# A nanobody against a bacterial nucleotidyltransferase domain

The starting design is a nanobody (VHH) that sets all three complementarity-determining regions (CDRs) against its target, a bacterial polymerase beta nucleotidyltransferase domain-containing protein. All structures and binding outcomes here are computer predictions, not measurements.

Target sequence: MASLDKVYKQIEVFARECDAEKVVLFGSRARGDNLPKSDIDIAVAGCRDFGRLSYLIEERLDTLLDVDVVNLDEPLSQQLLDEIARDGVILYEKI

Starting design: QLQLVESGGGLVQPGGSLRLSCEASGSILSILVMAWYRQAPGKQRELVAWILSSGITNYADSVKGRFTISRDNAKNTVYLQMNSLRPEDTAIYYCAALGAEDGRFGWHWGKGTPVTVSS

This is the structural model for those sequences.
Amino acid sequence: MASLDKVYKQIEVFARECDAEKVVLFGSRARGDNLPKSDIDIAVAGCRDFGRLSYLIEERLDTLLDVDVVNLDEPLSQQLLDEIARDGVILYEKI
Amino acid sequence: QLQLVESGGGLVQPGGSLRLSCEASGSILSILVMAWYRQAPGKQRELVAWILSSGITNYADSVKGRFTISRDNAKNTVYLQMNSLRPEDTAIYYCAALGAEDGRFGWHWGKGTPVTVSS
């Protein structure tokens, strides 16, 4: 697959529309060791309207890949934070 | 470079209290989490408490109800109020931040502040 850049750009647009503070890509696609059909794993911080953002990502993205969206404003595990620390990349950050 | 400087450690009797401070300074980076970890002699470093940029807090079971993490954004400072201290709380306490530099996250660590709880 030549590019998910268009999909990531859509996520940035949705995040901005929903006033999210940060969106982080993690998991195999952030590491670059994903399979072609691997899920897209993202974590979202500071999103007032997380339900709407999650809906847009799940229903309106221009992709057939599954996107797993984690809300960082809910109780988290140490394992998730370590995963982000190991391979997380910022996709979007509100200025 | 992000720098984290802890203070407030020392010697205290069982049942006593201490307040640790961690001041963050240096390069601008996107901080997601500020945390306190501790490491007792011969043991692995363990989480004590953390606070997200959103204000959500989390605690290890062993310190719930006794320790409180808080943040003062105006001072770029995170605190750990430690009450009802026990000898098993003896450890080096480390401030940590999960932050991104050049778009990639990583843990950043302070040098630690020792806490000793003994009679």
């Amino acid at each position: 697959m030549a590019s998910l850049d268009k999909v990531y750009k859509q996520i940035e647009v949705f995040a901005r529309e929903c006033d999210a503070e940060k969106v982080v890509l993690f998991g195999s696609r952030a590491r670059g060791d994903n399979l072609p059909k691997s899920d897209i794993d993202i974590a979202v911080a500071g999103c007032r309207d997380f339900g709407r953002l999650s809906y847009l990502i799940e229903e309106r993205l221009d992709t057939l890949l599954d996107v797993d969206v984690v809300n960082l404003d809910e109780p988290l595990s140490q394992q998730l934070l370590d995963e982000i620390a190991r391979d997380g990349v910022i996709l979007y950050e509100k200025i | 470079q992000l720098q984290l400087v802890e203070s407030g450690g020392g010697l205290v009797q069982p049942g006593g209290s201490l307040r640790l401070s961690c001041e963050a300074s240096g390069s601008i980076l996107s901080i997601l989490v500020m945390a306190w970890y501790r490491q007792a002699p011969g043991k692995q470093r363990e989480l004590v408490a953390w606070i997200l940029s959103s204000g959500i807090t989390n605690y290890a079971d062993s310190v719930k109800g006794r320790f409180t993490i808080s943040r003062d954004n105006a001072k770029n400072t995170v605190y750990l109020q430690m009450n009802s201290l026990r000898p098993e709380d003896t450890a080096i306490y480390y401030c940590a931040a999960l932050g991104a530099e050049d778009g990639r996250f990583g843990w950043h660590w302070g040098k630690g502040t020792p806490v000793t709880v003994s009679s």

Residues are numbered sequentially along each chain, without an antibody numbering scheme. CDR3 lies along a target strand, where its Gly103 and Phe105 form main-chain hydrogen bonds with target Ile90 and Gly88. The Phe105 ring covers target Val24, Ile84 and Ile90, while binder Leu98 and Trp107 rest on the helix carrying Ala85.

In CDR2, Trp50 and Leu52 meet target Leu76 and Leu72, and Ser54 hydrogen-bonds to target Asp73. In CDR1, Ser30 bonds to target Glu93, and Leu32 lies against target Leu72 and Ile84. Each mutant is compared with the parent sequence, meaning the best design up to that point.

## The loops facing target Asp73, Ala85 and Glu93

The first mutant combines L29S, I56V and G106P, and is predicted to bind worse than the starting design. In the parent, Leu29 has no lasting contact, Ile56 leans on target Asp73, and Gly106 grazes target Ala85. The mutant has no reliable placement on the target, so its contacts cannot show which change is responsible.

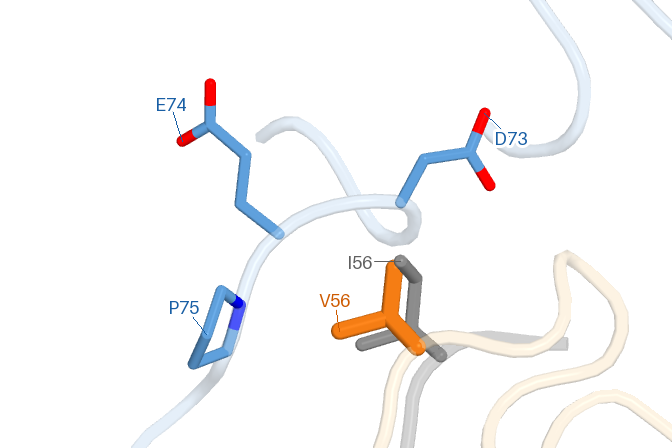
I56V beside target Asp73, Glu74 and Pro75, with the old side chain in gray, the new one in orange and target residues in blue. Each close-up shows one of several predicted models, with close polar atoms joined by dashes; only those that persist from model to model count as bonds in the text.

S53K, N58F and L98Y together come out far behind in the prediction. Binder Ser53 and Asn58 only brush the target, whereas Leu98 sits against target Ile84 and Ala85. A tyrosine may be too bulky beside that helix, but no dependable complex emerges to support the idea.

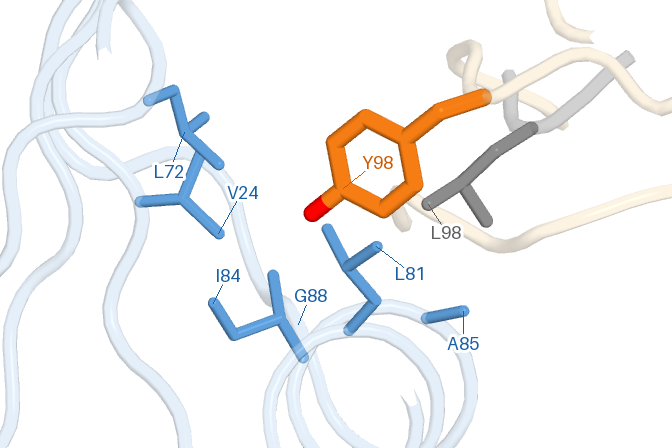
L98Y among target Val24, Leu72, Leu81, Ile84 and Ala85.

The single change S30N is disfavored by the calculation. The serine's hydrogen bond to target Glu93 disappears, asparagine finds no steady partner, and binder Leu32 loses its contact with target Ile84. Although both side chains are polar, the longer amide apparently cannot reproduce the geometry of the hydroxyl.

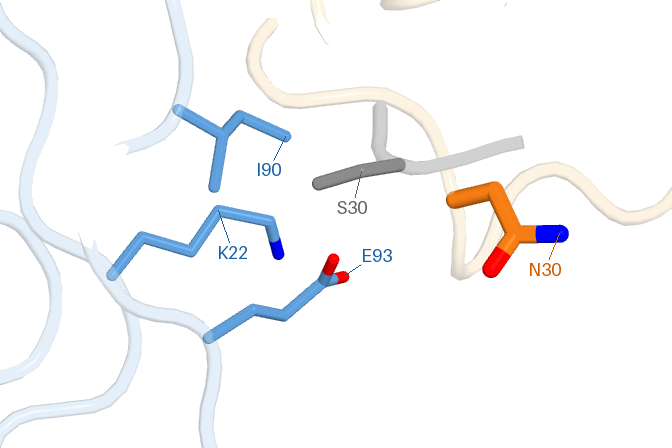
S30N near target Lys22, Ile90 and Glu93.

With S54K, R104W and G106M, the nanobody is predicted to bind much worse. It gives up the serine that bonds to target Asp73 and alters two CDR3 residues that only skim the surface, Arg104 near target Val89 and Gly106 near target Ala85. No convincing bound arrangement remains.

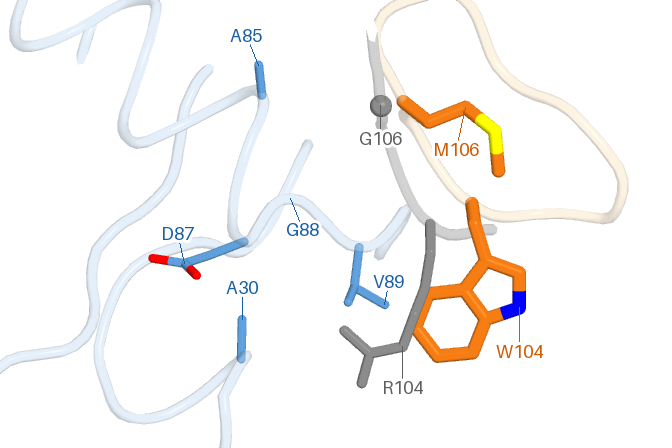
R104W and G106M with target Ala30, Ala85, Asp87, Gly88 and Val89.

G106V alone is strongly disfavored by the calculation. Glycine makes only glancing contact with target Ala85, yet replacing it is enough to leave the complex unresolved. The loop probably needs either the space glycine leaves or the backbone angles it permits, which could also account for the mutants carrying proline and methionine here. The starting design remains the parent sequence.

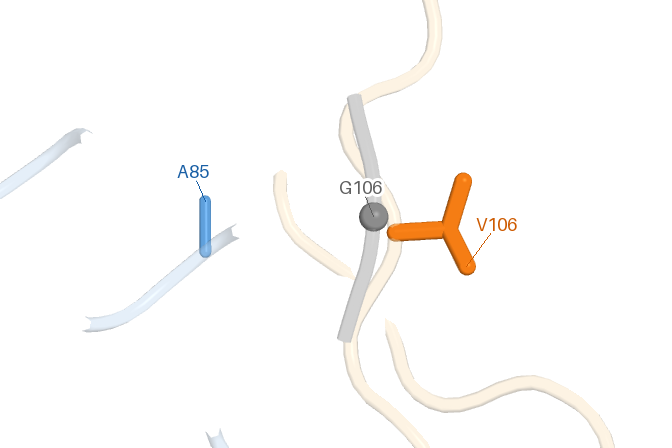
G106V opposite target Ala85.

## CDR2 and the target loop from Leu72 to Leu76

L52T comes out ahead in the prediction and becomes part of the parent sequence. Leucine packs against target Leu72, whereas threonine only brushes Leu72 and Leu76, and binder Phe105 gains a contact with target Val89. The smaller residue may let the rest of the nanobody settle more closely, repaying the local loss of packing.

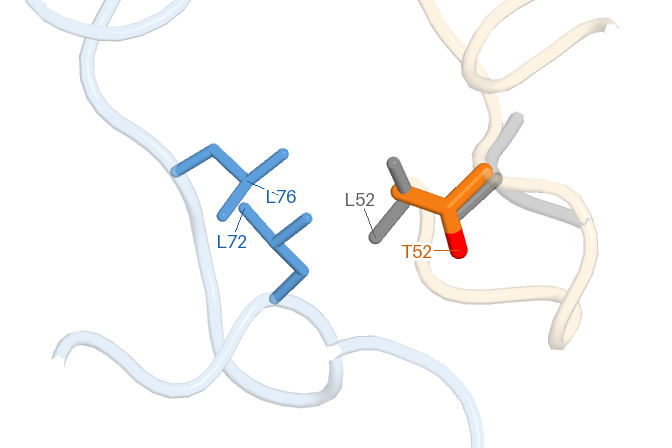
L52T beside target Leu72 and Leu76.

Adding W50M, S54N and I56K to this parent gives a mutant predicted to bind far worse. Met50 keeps the tryptophan's contact with target Leu81 but not with Leu76, while Asn54 and Lys56 both still engage target Asp73. Further away, binder Leu98 and Phe105 lose target Ile84, and Phe105 also loses Val89. This loosening of CDR3 plausibly outweighs new contacts with target Pro75 and Gln78.

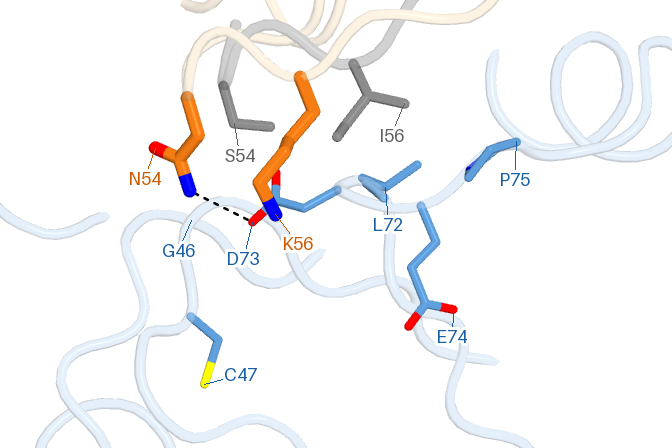
S54N and I56K near target Gly46, Asp73, Glu74 and Pro75.

The pair S30T and I56A comes out behind in the prediction. Thr30 preserves the hydrogen bond to target Glu93 and adds packing against target Lys22 and Ile90. Ala56 still touches target Asp73, and binder Asn58 reaches target Pro75. The contacts do not explain the setback, a reminder that touching more residues need not improve an interface.

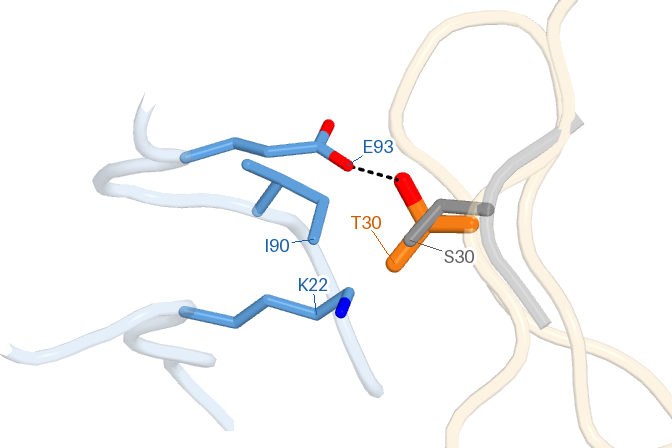
S30T with target Lys22, Ile90 and Glu93.

## CDR3 along the target's helix and strand

The calculation strongly disfavors the combination of N58R, L98M and R104V. In the parent, Leu98 fits against target Leu81, Ile84 and Ala85, Arg104 lies on target Val89, and Asn58 scarcely reaches target Leu76. The mutant cannot be placed with confidence. Flexible methionine may fit the helix less well than branched leucine, but its effect is not isolated.

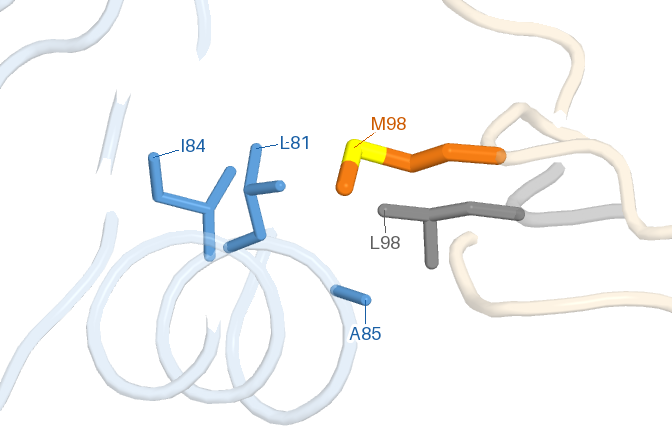
L98M facing target Leu81, Ile84 and Ala85.

A mutant carrying G103H and G106L falls far behind in the prediction. Binder Gly103 normally pairs its backbone with target Ile90, and Gly106 sits close to target Ala85; with both replaced, no reliable complex is found. Since valine at 106 is damaging by itself, this result cannot establish that position 103 also needs glycine.

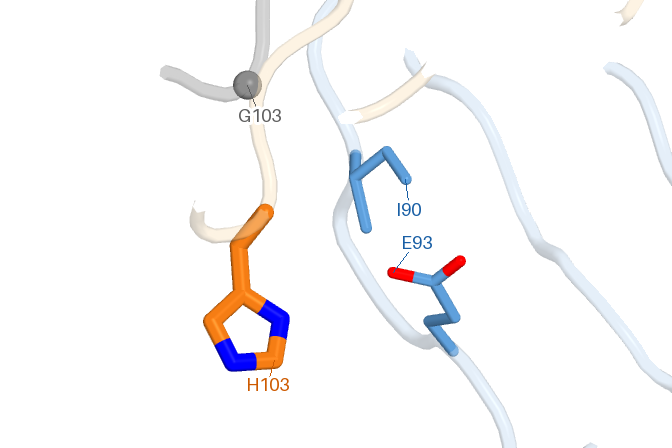
G103H beside target Ile90 and Glu93.

I31D with F105S is predicted to bind much worse. Serine removes the ring that covers target Val24, Ile84 and Ile90, and aspartate puts a charge where isoleucine lightly touches target Lys22. The mutant's position on the target is uncertain, and either change could be the cause.

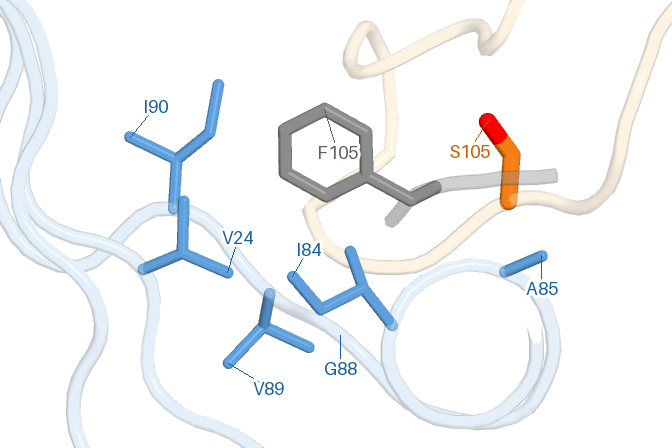
F105S laid onto the parent's pose, with target Val24, Ile84, Gly88, Val89 and Ile90.

## The surface around target Leu72 and Leu81

W50I comes out about level with the parent sequence in the prediction, and tryptophan is retained. The indole packs against target Leu76 and Leu81, while isoleucine only grazes Leu81. That packing appears to be dispensable, at least when another hydrophobic residue takes the position.

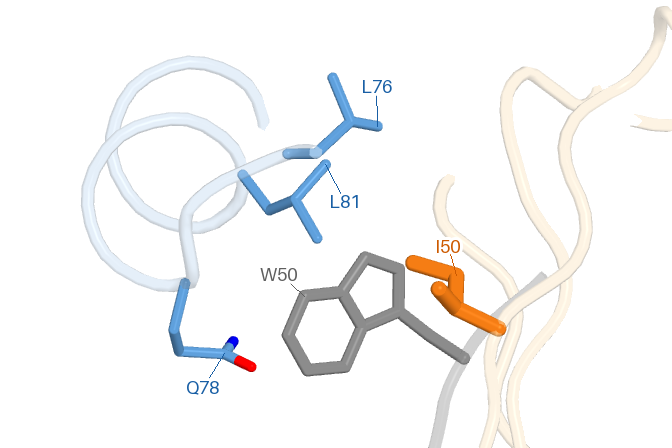
W50I near target Leu76, Gln78 and Leu81.

Together, L32F, T52Q and I56A are heavily disfavored by the calculation. Binder residue 32 leaves target Leu72 and Ile84 for Lys22 and Ala45, and residue 56 moves from target Asp73 to Pro75. Gln52 bonds to the backbone of target Leu72, Glu74 and Leu76, but binder Ser54 loses its bond to Asp73, and CDR3 sheds contacts with target Ile84 and Val89. The larger side chains seem to gain partners by displacing the existing fit.

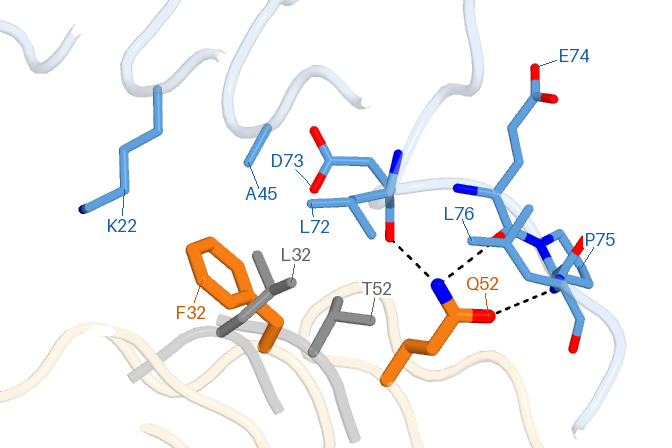
L32F and T52Q with target Lys22, Ala45 and the loop from Leu72 to Leu76.

Much weaker binding is predicted for L32D, S54V and R104Y. Asp32 trades the leucine's hydrophobic contacts for a salt bridge with target Lys22, Val54 touches target Asp73 without a hydrogen bond, and residue 104 lets go of target Val89. CDR3 also loses its backbone pairing with target Gly88 and Ile90. The salt bridge, even with new hydrogen bonds to target Leu76 and Asp82, apparently does not compensate.

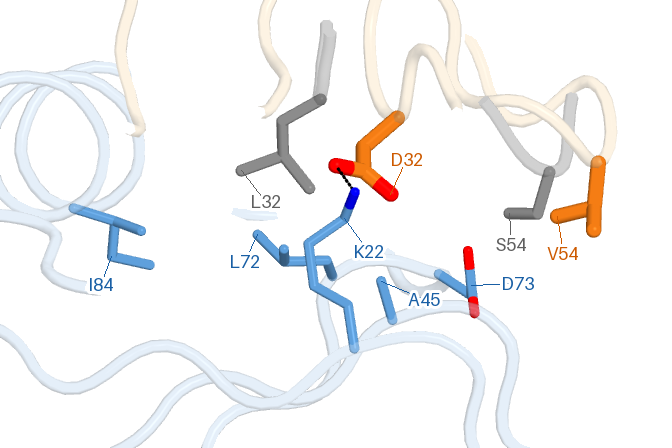
L32D and S54V near target Lys22, Leu72, Asp73 and Ile84.

## The CDR1 rim and binder position 105

I28T with F105Q is favored by the calculation, and both changes join L52T in the parent sequence. Neither residue at 28 contacts the target steadily. Gln105 keeps the main-chain bond to target Gly88 but gives up the ring's hydrophobic contacts, and binder Leu98 and Arg104 lose some packing too. Meanwhile, binder Trp50 and Asn58 gain hydrogen bonds to the backbone of target Leu76, and Ile56 reaches target Glu74. A shift toward CDR2 may explain the gain, though neither change can be credited alone.

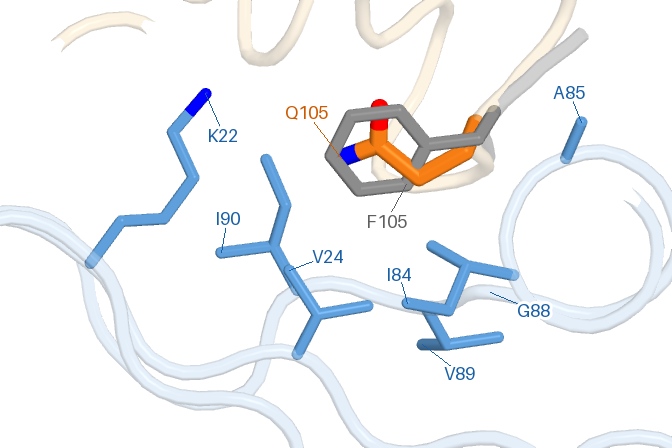
F105Q among target Val24, Ile84, Gly88, Val89 and Ile90.

On this parent, S30P and S54T come out far behind in the prediction. Binder Ser30 now uses its backbone to bond with target Lys22, and Ser54 still bonds to target Asp73; the mutant has no trustworthy bound structure. Proline restricts the backbone and lacks an amide hydrogen, so it may distort CDR1, although the threonine's extra methyl could also interfere.

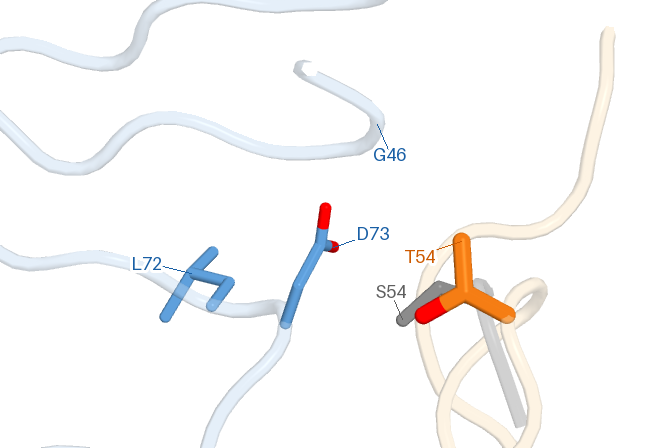
S54T laid onto the parent's pose, with target Gly46, Leu72 and Asp73.

The mutant with L29R, N58G and Q105Y is predicted to bind better and replaces the parent. Where Leu29 only brushes target Glu93, Arg29 bonds through its backbone to target Lys22 and also bonds to the backbone of target Lys94. Tyr105 restores aromatic packing over target Val24, Ile84, Val89 and Ile90 while keeping the bond to Gly88. Binder Leu32 gains target Val24, and Leu98 regains target Ile84. Binder positions 50 and 58 release target Leu76, so the gains in CDR1 and CDR3 presumably outweigh the losses in CDR2.

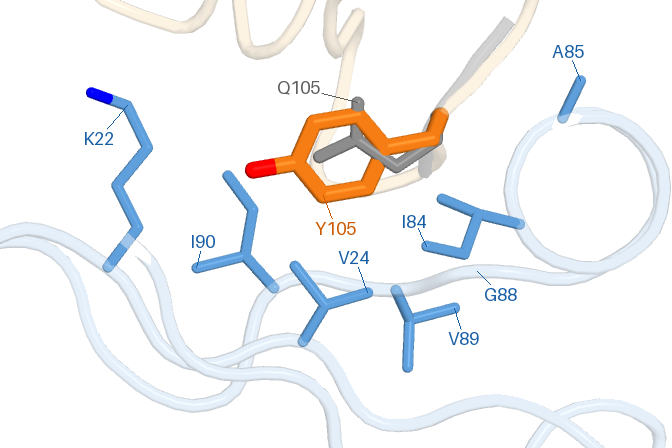
Q105Y with target Val24, Ile84, Gly88, Val89 and Ile90.

## The whole interface

This last mutant is the best design overall and is predicted to bind far better than the start, with a confidently modelled interface. It carries I28T, L29R, L52T, N58G and F105Y.

Final design: QLQLVESGGGLVQPGGSLRLSCEASGSTRSILVMAWYRQAPGKQRELVAWITSSGITGYADSVKGRFTISRDNAKNTVYLQMNSLRPEDTAIYYCAALGAEDGRYGWHWGKGTPVTVSS

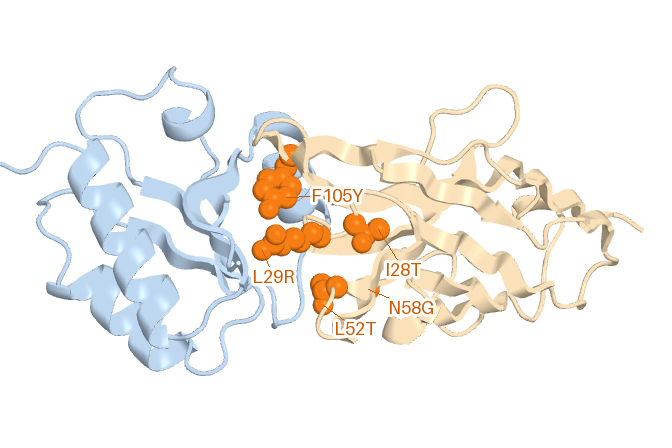
The final complex, with the target in pale blue, the binder in pale orange and side chains that differ from the start as orange spheres.

The predictions favor a binder whose CDR3 pairs its backbone with target Gly88 and Ile90, with Leu98 and Trp107 against the neighboring helix and glycine at 106. Tyrosine at binder position 105 suits the hydrophobic patch around target Val24 and Ile84, although the favored glutamine mutant shows that a ring is not essential.

In CDR1 and CDR2, the favored designs keep Ser30, a hydrophobic Leu32 against target Leu72, and Ser54 and Ile56 beside target Asp73. The smaller threonine is preferred to leucine at 52, position 50 tolerates isoleucine, and Arg29 adds hydrogen bonds at the rim.

The clearest changes to avoid are valine at 106 and asparagine at 30, each disfavored alone. Replacements at binder positions 32, 54, 56 and 98 also come out behind, though only tested in combination. New polar contacts are disfavored when they come at the expense of the CDR3 backbone pairing or the hydrogen bond to target Asp73.